Student: What surface does this nanobody cover on its target, the protein component of ribonuclease P from Acidobacteriota?

Target: MRRRADFQRVYREGRKAVGRFVVVFAQTGEIGVRIGITASRRIGGAVVRNRARRRIRALVRQMEGTLANLHGEVVVNVRRGCAEAPWDLLVRDFAECLAKAVGRRGSPGG

Starting nanobody: QVQLVESGGGSVQAGGSLRLSCAASGTISNIFTYGWFRQAPGKEREGVAALLLDIDLTYYADSVKGRFTVSLDNAKNTVYLQMNSLKPEDTALYYCAAERKSNPSRILGQNYDYWGQGTQVTVSA

Predicted complex (target, then binder):
């Protein structure tokens, strides 16, 4: 998926959650699910960026059921260290960020 | 504690340019996002631009996209807002703001942790 004007809405209206290895932006409420992955040149050269993207794509596939129930847009920006992170730490980091960004932590304000 | 000091404001005719500076000092190692906000007389403060460190993401409000550019000089810990093709509608008090890892938050949300005192920009027709 290429960067498009439609990522602009997630950046404008969605919430971000900053993890150790990723930043997750999410906005819920649309039918279907769209997932974008970005890696800036600041995290490393092309090999590092491609490895990071490949790892996030694998993670997204692993979490397909959870993401399908989201009904919305998710953009994952990789941080430095994502390409080298231990897998279990990366999975936990992403899952926590996703939960925070979508707001599922459950206590409506008074 | 983080201190933010804006400078570079002033008066300019429509079509002109200004560069605002925001010198950041104090315990800035945990800052994830710098933002620029503005407040015109009688209006609510609105987000203008943001720079999310580490992921190198810049974001701009639609009203300034293509005209304004945000950047950071890491050596001077100074954030800039380059404002080109200025319009009278850009007249406002401009604030620099800084945010630690705030989860969850919106990029141009009003809940930044630290705020400067502002620098005035006036654009005459």

Tutor: It covers a strand bearing the target's K16 and V18, neighbouring strands with V23 and F25, a helix with Y11 and R12, and a basic edge around R42 and R79. Numbering runs sequentially along each chain, not by an antibody scheme. Every structure and outcome here is computed, with no experiment behind it.

Student: Each mutation is made in the nanobody and compared with the running best. What does T33->A do in CDR1?

Tutor: It scores below the starting design. T33 only grazes the target's K16, and alanine makes no lasting contact. The binder's R106 also loses its hydrogen bond to the target's E13 backbone, so the cost may be indirect.

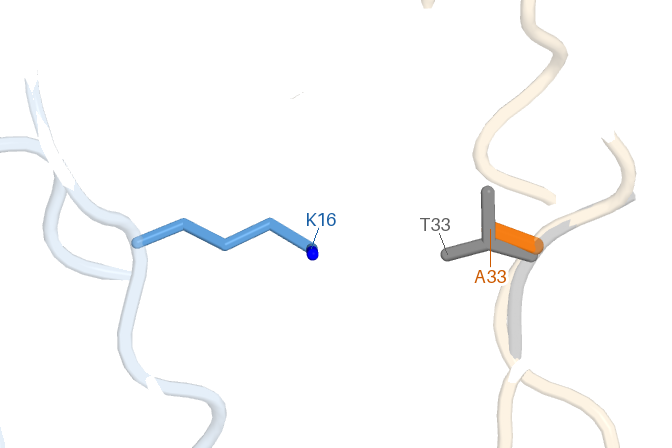
T33->A beside the target's K16, with the old side chain gray, the new one orange and target residues blue. The close-ups each come from a single predicted structure, whose polar contacts are dashed; only those that persist from model to model count as bonds in the text.

Student: And F32->W, next door?

Tutor: The predicted effect is negative. F32 lies against the target's K16, V18 and V23, whereas the tryptophan mutant has no reliable placement. The larger ring may not fit.

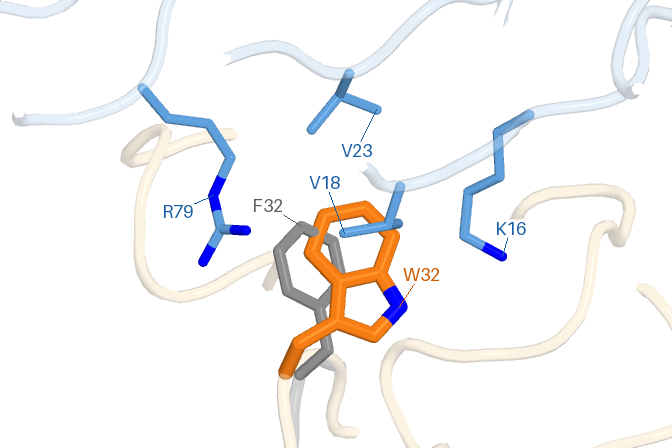
F32->W with the target's K16, V18, V23 and R79.

Student: What about D54->E in CDR2?

Tutor: It is predicted to be very damaging. D54 forms salt bridges with the target's R79 and R80, but with glutamate the binding position becomes uncertain. Since the charge is unchanged, side-chain length probably matters.

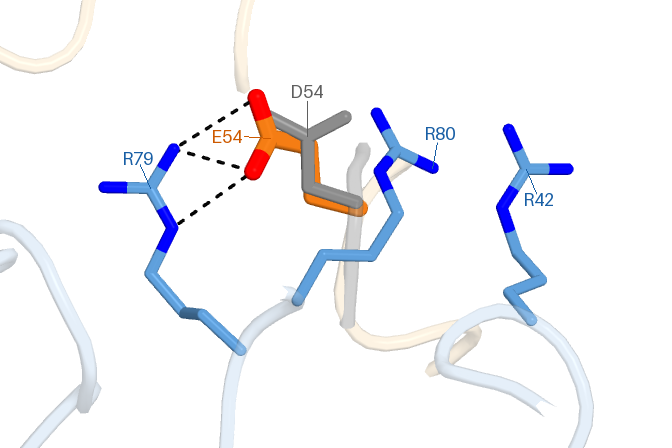
D54->E with the target's R42, R79 and R80.

Student: How does L53->F fare in that loop?

Tutor: The modelled interface improves, making this the running best. Leucine has no stable partner, while F53 rests against the target's R42 and hydrogen bonds to it through its backbone. Aromatic rings pair well with arginine, which plausibly outweighs the binder's L52 and I107 losing touch with the target's F25.

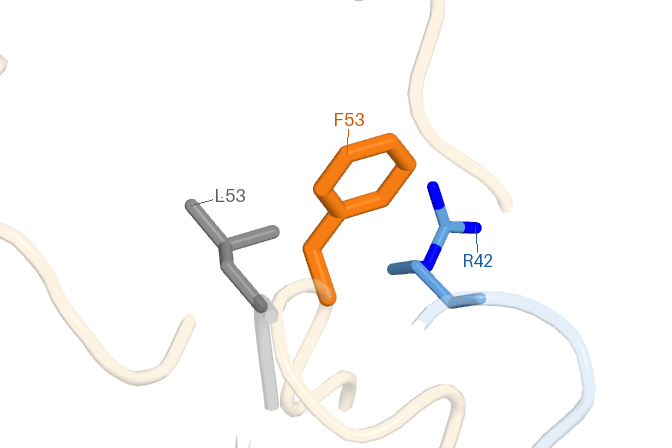
L53->F with the target's R42.

Student: With F53 in place, what does S105->A do in CDR3?

Tutor: It scores far below the running best. The backbone hydrogen bond with the target's K16 survives, but the serine's additional bond to K16 goes. The binder's N103 also lets go of the target's A17 and V18.

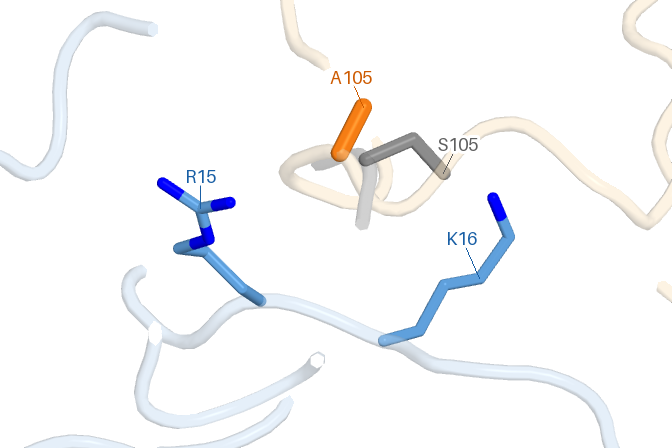
S105->A with the target's R15 and K16.

Student: And S105->G?

Tutor: That mutant is predicted to bind much more weakly, with the same losses. Both replacements lack the hydroxyl, suggesting that it helps to bind the target or shape this loop.

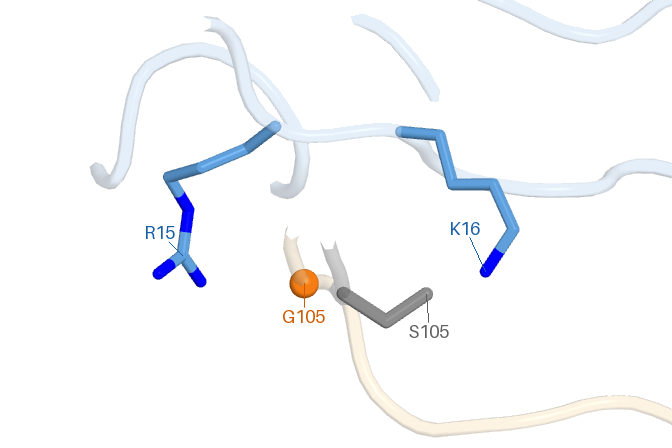
S105->G with the target's R15 and K16.

Student: What happens with I55->W in CDR2?

Tutor: The modelled interface deteriorates sharply. I55 nestles against the target's V23 and N77, and tryptophan leaves no trustworthy arrangement of the complex. Crowding is a likely cause.

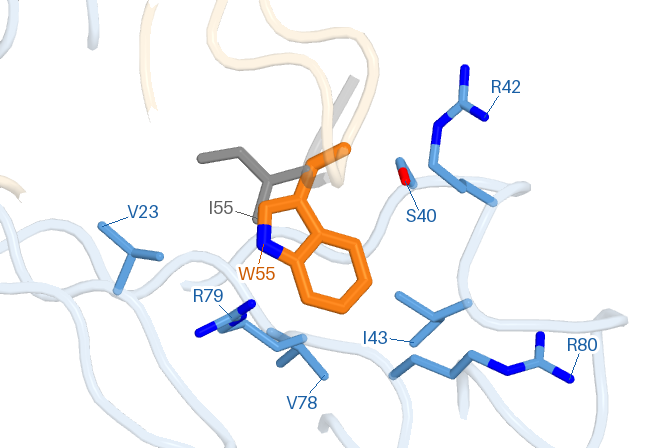
I55->W, laid onto the earlier design's pose, with the target's V23, S40, R42 and R79.

Student: And its neighbour, D56->H?

Tutor: The predicted effect is strongly negative. D56 touches the target's S40 and forms a salt bridge with R42, while the histidine mutant cannot be placed with confidence. Losing an acid beside arginine probably hurts.

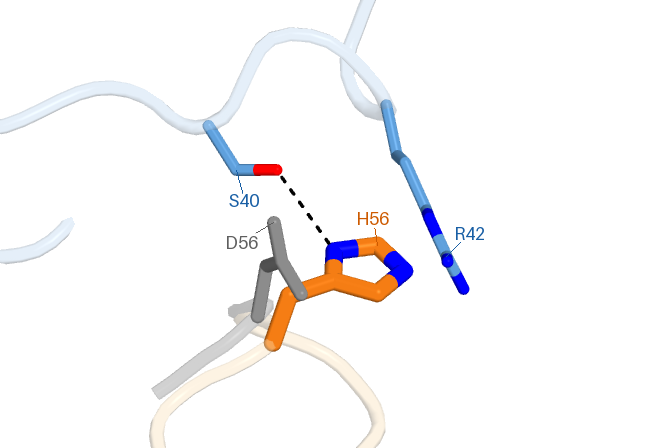
D56->H with the target's S40 and R42.

Student: What does P104->V do in CDR3?

Tutor: It is predicted to be advantageous and is carried forward. Valine lies against the target's R15 and K100 just as proline does, so the contacts don't explain the gain. The binder's N103 again releases the target's A17 and V18, so that loss alone is unlikely to explain the serine results.

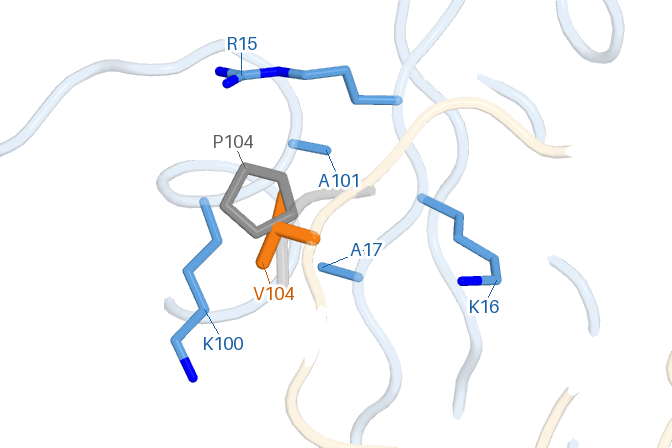
P104->V with the target's R15, K16 and K100.

Student: On the design with F53 and V104, what about L52->F in CDR2?

Tutor: It scores far below the running best. L52 leans on the target's K16, and phenylalanine leaves the docking uncertain. There may be too little room for a ring.

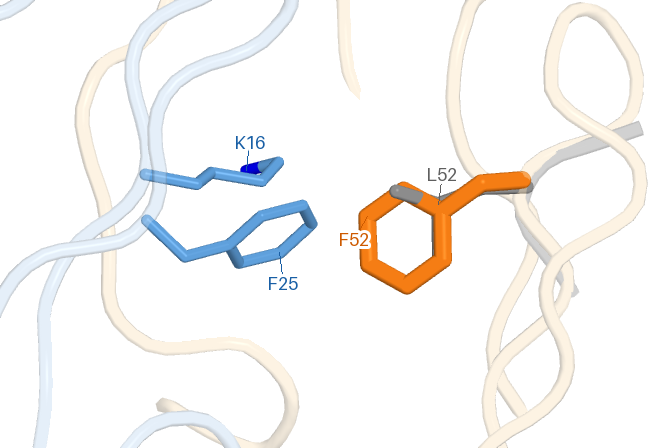
L52->F with the target's K16 and F25.

Student: How does V104->S compare?

Tutor: Much weaker binding is predicted. Serine trades valine's packing on the target's R15 and K100 for hydrogen bonds to R15 and the K16 backbone. Proline and valine both offer nonpolar surface to the long stems of these basic side chains, which seems to be worth more.

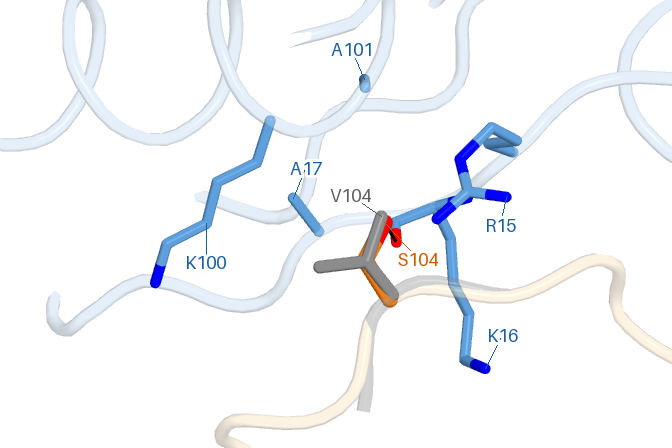
V104->S with the target's R15, K16 and K100.

Student: What if F53->L restores the original residue?

Tutor: The modelled interface deteriorates. This position loses its hold on the target's R42. The binder's F32 regains the target's K16, and L52 and I55 regain F25, but evidently that does not compensate.

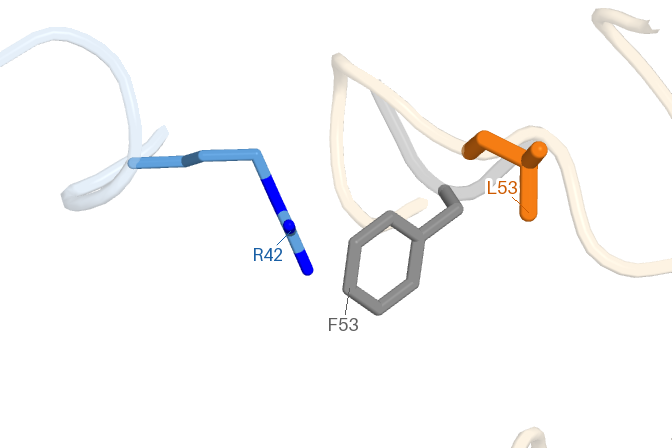
F53->L with the target's R42.

Student: And R106->G in CDR3?

Tutor: It is predicted to be highly damaging. Arginine only brushes the target from R12 to R15, and glycine still skims G14 and R15. Such light contacts hardly explain the drop; perhaps glycine makes the loop too flexible.

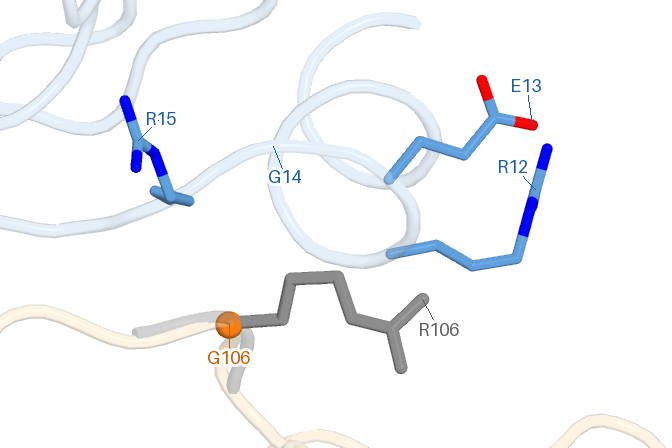
R106->G with the target's R12, E13, G14 and R15.

Student: What does F32->Y do in CDR1?

Tutor: It scores far below the running best. Tyrosine keeps phenylalanine's contacts with the target's V18 and V23 and also reaches R79, so no lost contact accounts for this. Together with tryptophan, it suggests that additions to this ring fit poorly.

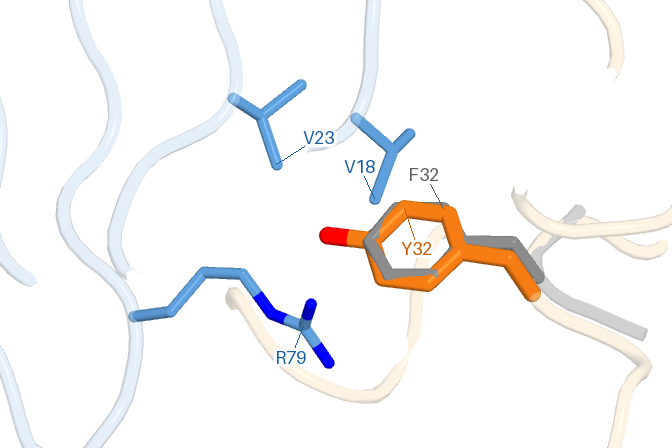
F32->Y with the target's V18, V23 and R79.

Student: And L57->F in CDR2?

Tutor: Binding is predicted to be weaker. Either side chain sits against the target's Y11 and F25, and the binder's I107 gains contact with Y11. The contacts leave the result unexplained, though leucine may suit the space better.

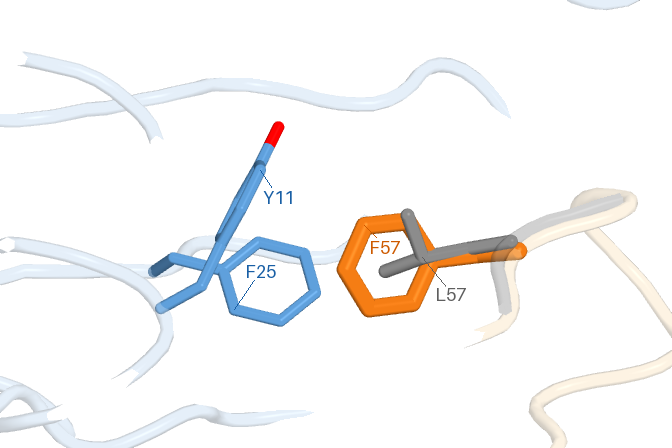
L57->F with the target's Y11 and F25.

Student: What about Y59->E, further along CDR2?

Tutor: This mutant is predicted to bind more tightly and becomes the running best. Glutamate keeps tyrosine's packing on the target's Y11 and R12. The binder's framework D62 gains a salt bridge with R12, and I55 reaches the target's F25, although the binder's K65 nears the like-charged R12 and S105 loses its additional bond to the target's K16. Extra negative charge plausibly suits this basic surface.

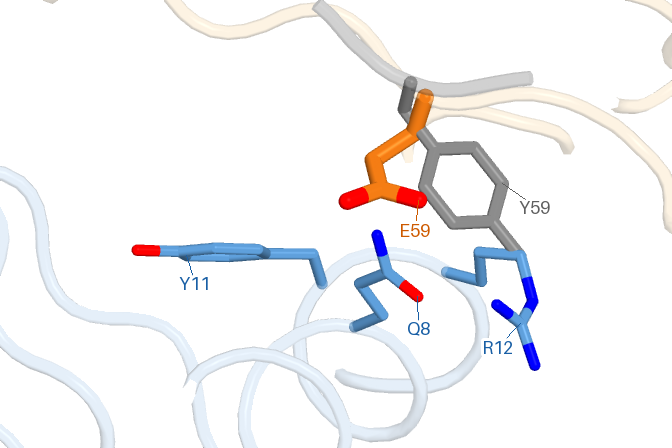
Y59->E with the target's Q8, Y11 and R12.

Student: With E59 added, how does T33->A fare?

Tutor: Its predicted effect is negative here too. The faint contact with the target's K16 vanishes, and the binder's F53 stops packing on the target's R42, though D56 now does. Threonine may help position the surrounding loops.

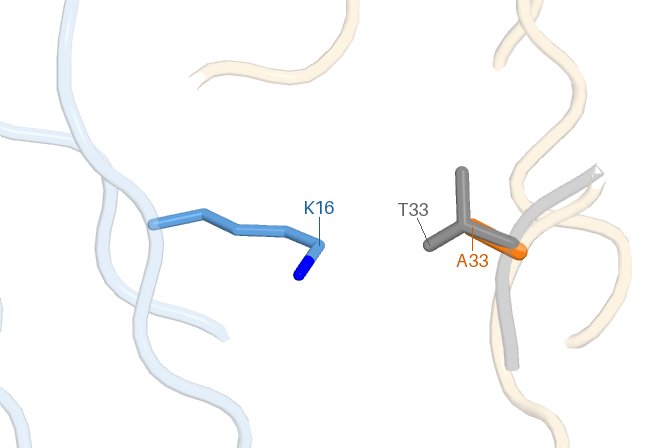
T33->A with the target's K16.

Student: And N103->M in CDR3?

Tutor: It is predicted to be tolerated, scoring about level, and the running best keeps asparagine. Either residue hydrogen bonds to the target's K16 through its backbone, which probably makes the side chain less important.

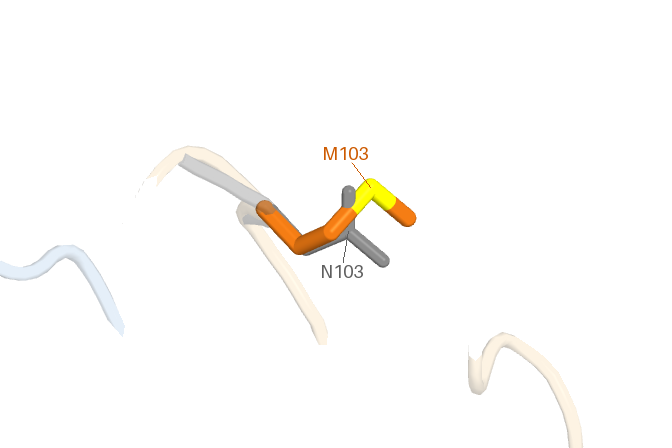
N103->M, with no target residue close enough to be drawn.

Student: What does D54->Y do in CDR2?

Tutor: The modelled interface deteriorates severely. Tyrosine cannot make aspartate's salt bridge with the target's R79, and no dependable binding position emerges. Given the glutamate result, this site appears to need a short acid.

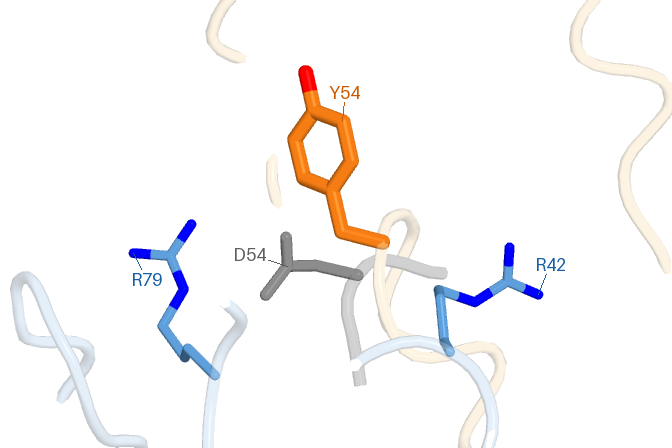
D54->Y, laid onto the earlier design's pose, with the target's R42 and R79.

Student: Which design is best overall?

Tutor: The one carrying L53->F + Y59->E + P104->V. It scores far above the start, and its interface is predicted with confidence.

Final nanobody: QVQLVESGGGSVQAGGSLRLSCAASGTISNIFTYGWFRQAPGKEREGVAALLFDIDLTEYADSVKGRFTVSLDNAKNTVYLQMNSLKPEDTALYYCAAERKSNVSRILGQNYDYWGQGTQVTVSA

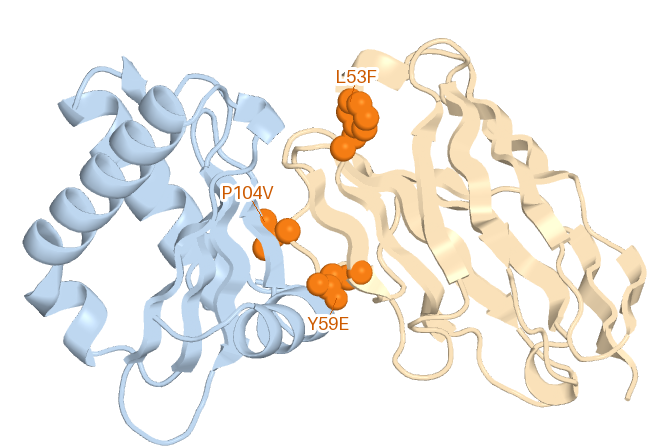
The whole final complex, with the target pale blue, the binder pale orange and side chains that differ from the start as orange spheres.

Student: So what does this target want from a binder?

Tutor: The predictions favor acids facing its arginines: the binder's D54 at R79, D56 at R42, and E59 and D62 near R12. They also favor an aromatic ring at binder position 53, against the target's R42.

The central packing appears to need closely fitted hydrophobic side chains. The binder's F32 covers the target's V18 and V23, L52 meets K16, I55 covers V23 and F25, and L57 meets Y11 and F25.

In CDR3, the predictions favor nonpolar V104 against the target's R15 and K100, with S105 pairing backbone to backbone with the target's K16, which also forms a salt bridge with the binder's E99. Binder position 103 accepts methionine as well as asparagine.

They argue against enlarging the binder's residues 32, 52, 55 or 57, replacing either CDR2 aspartate, putting serine at 104, or trimming T33, S105 or R106, even where the visible contact is light.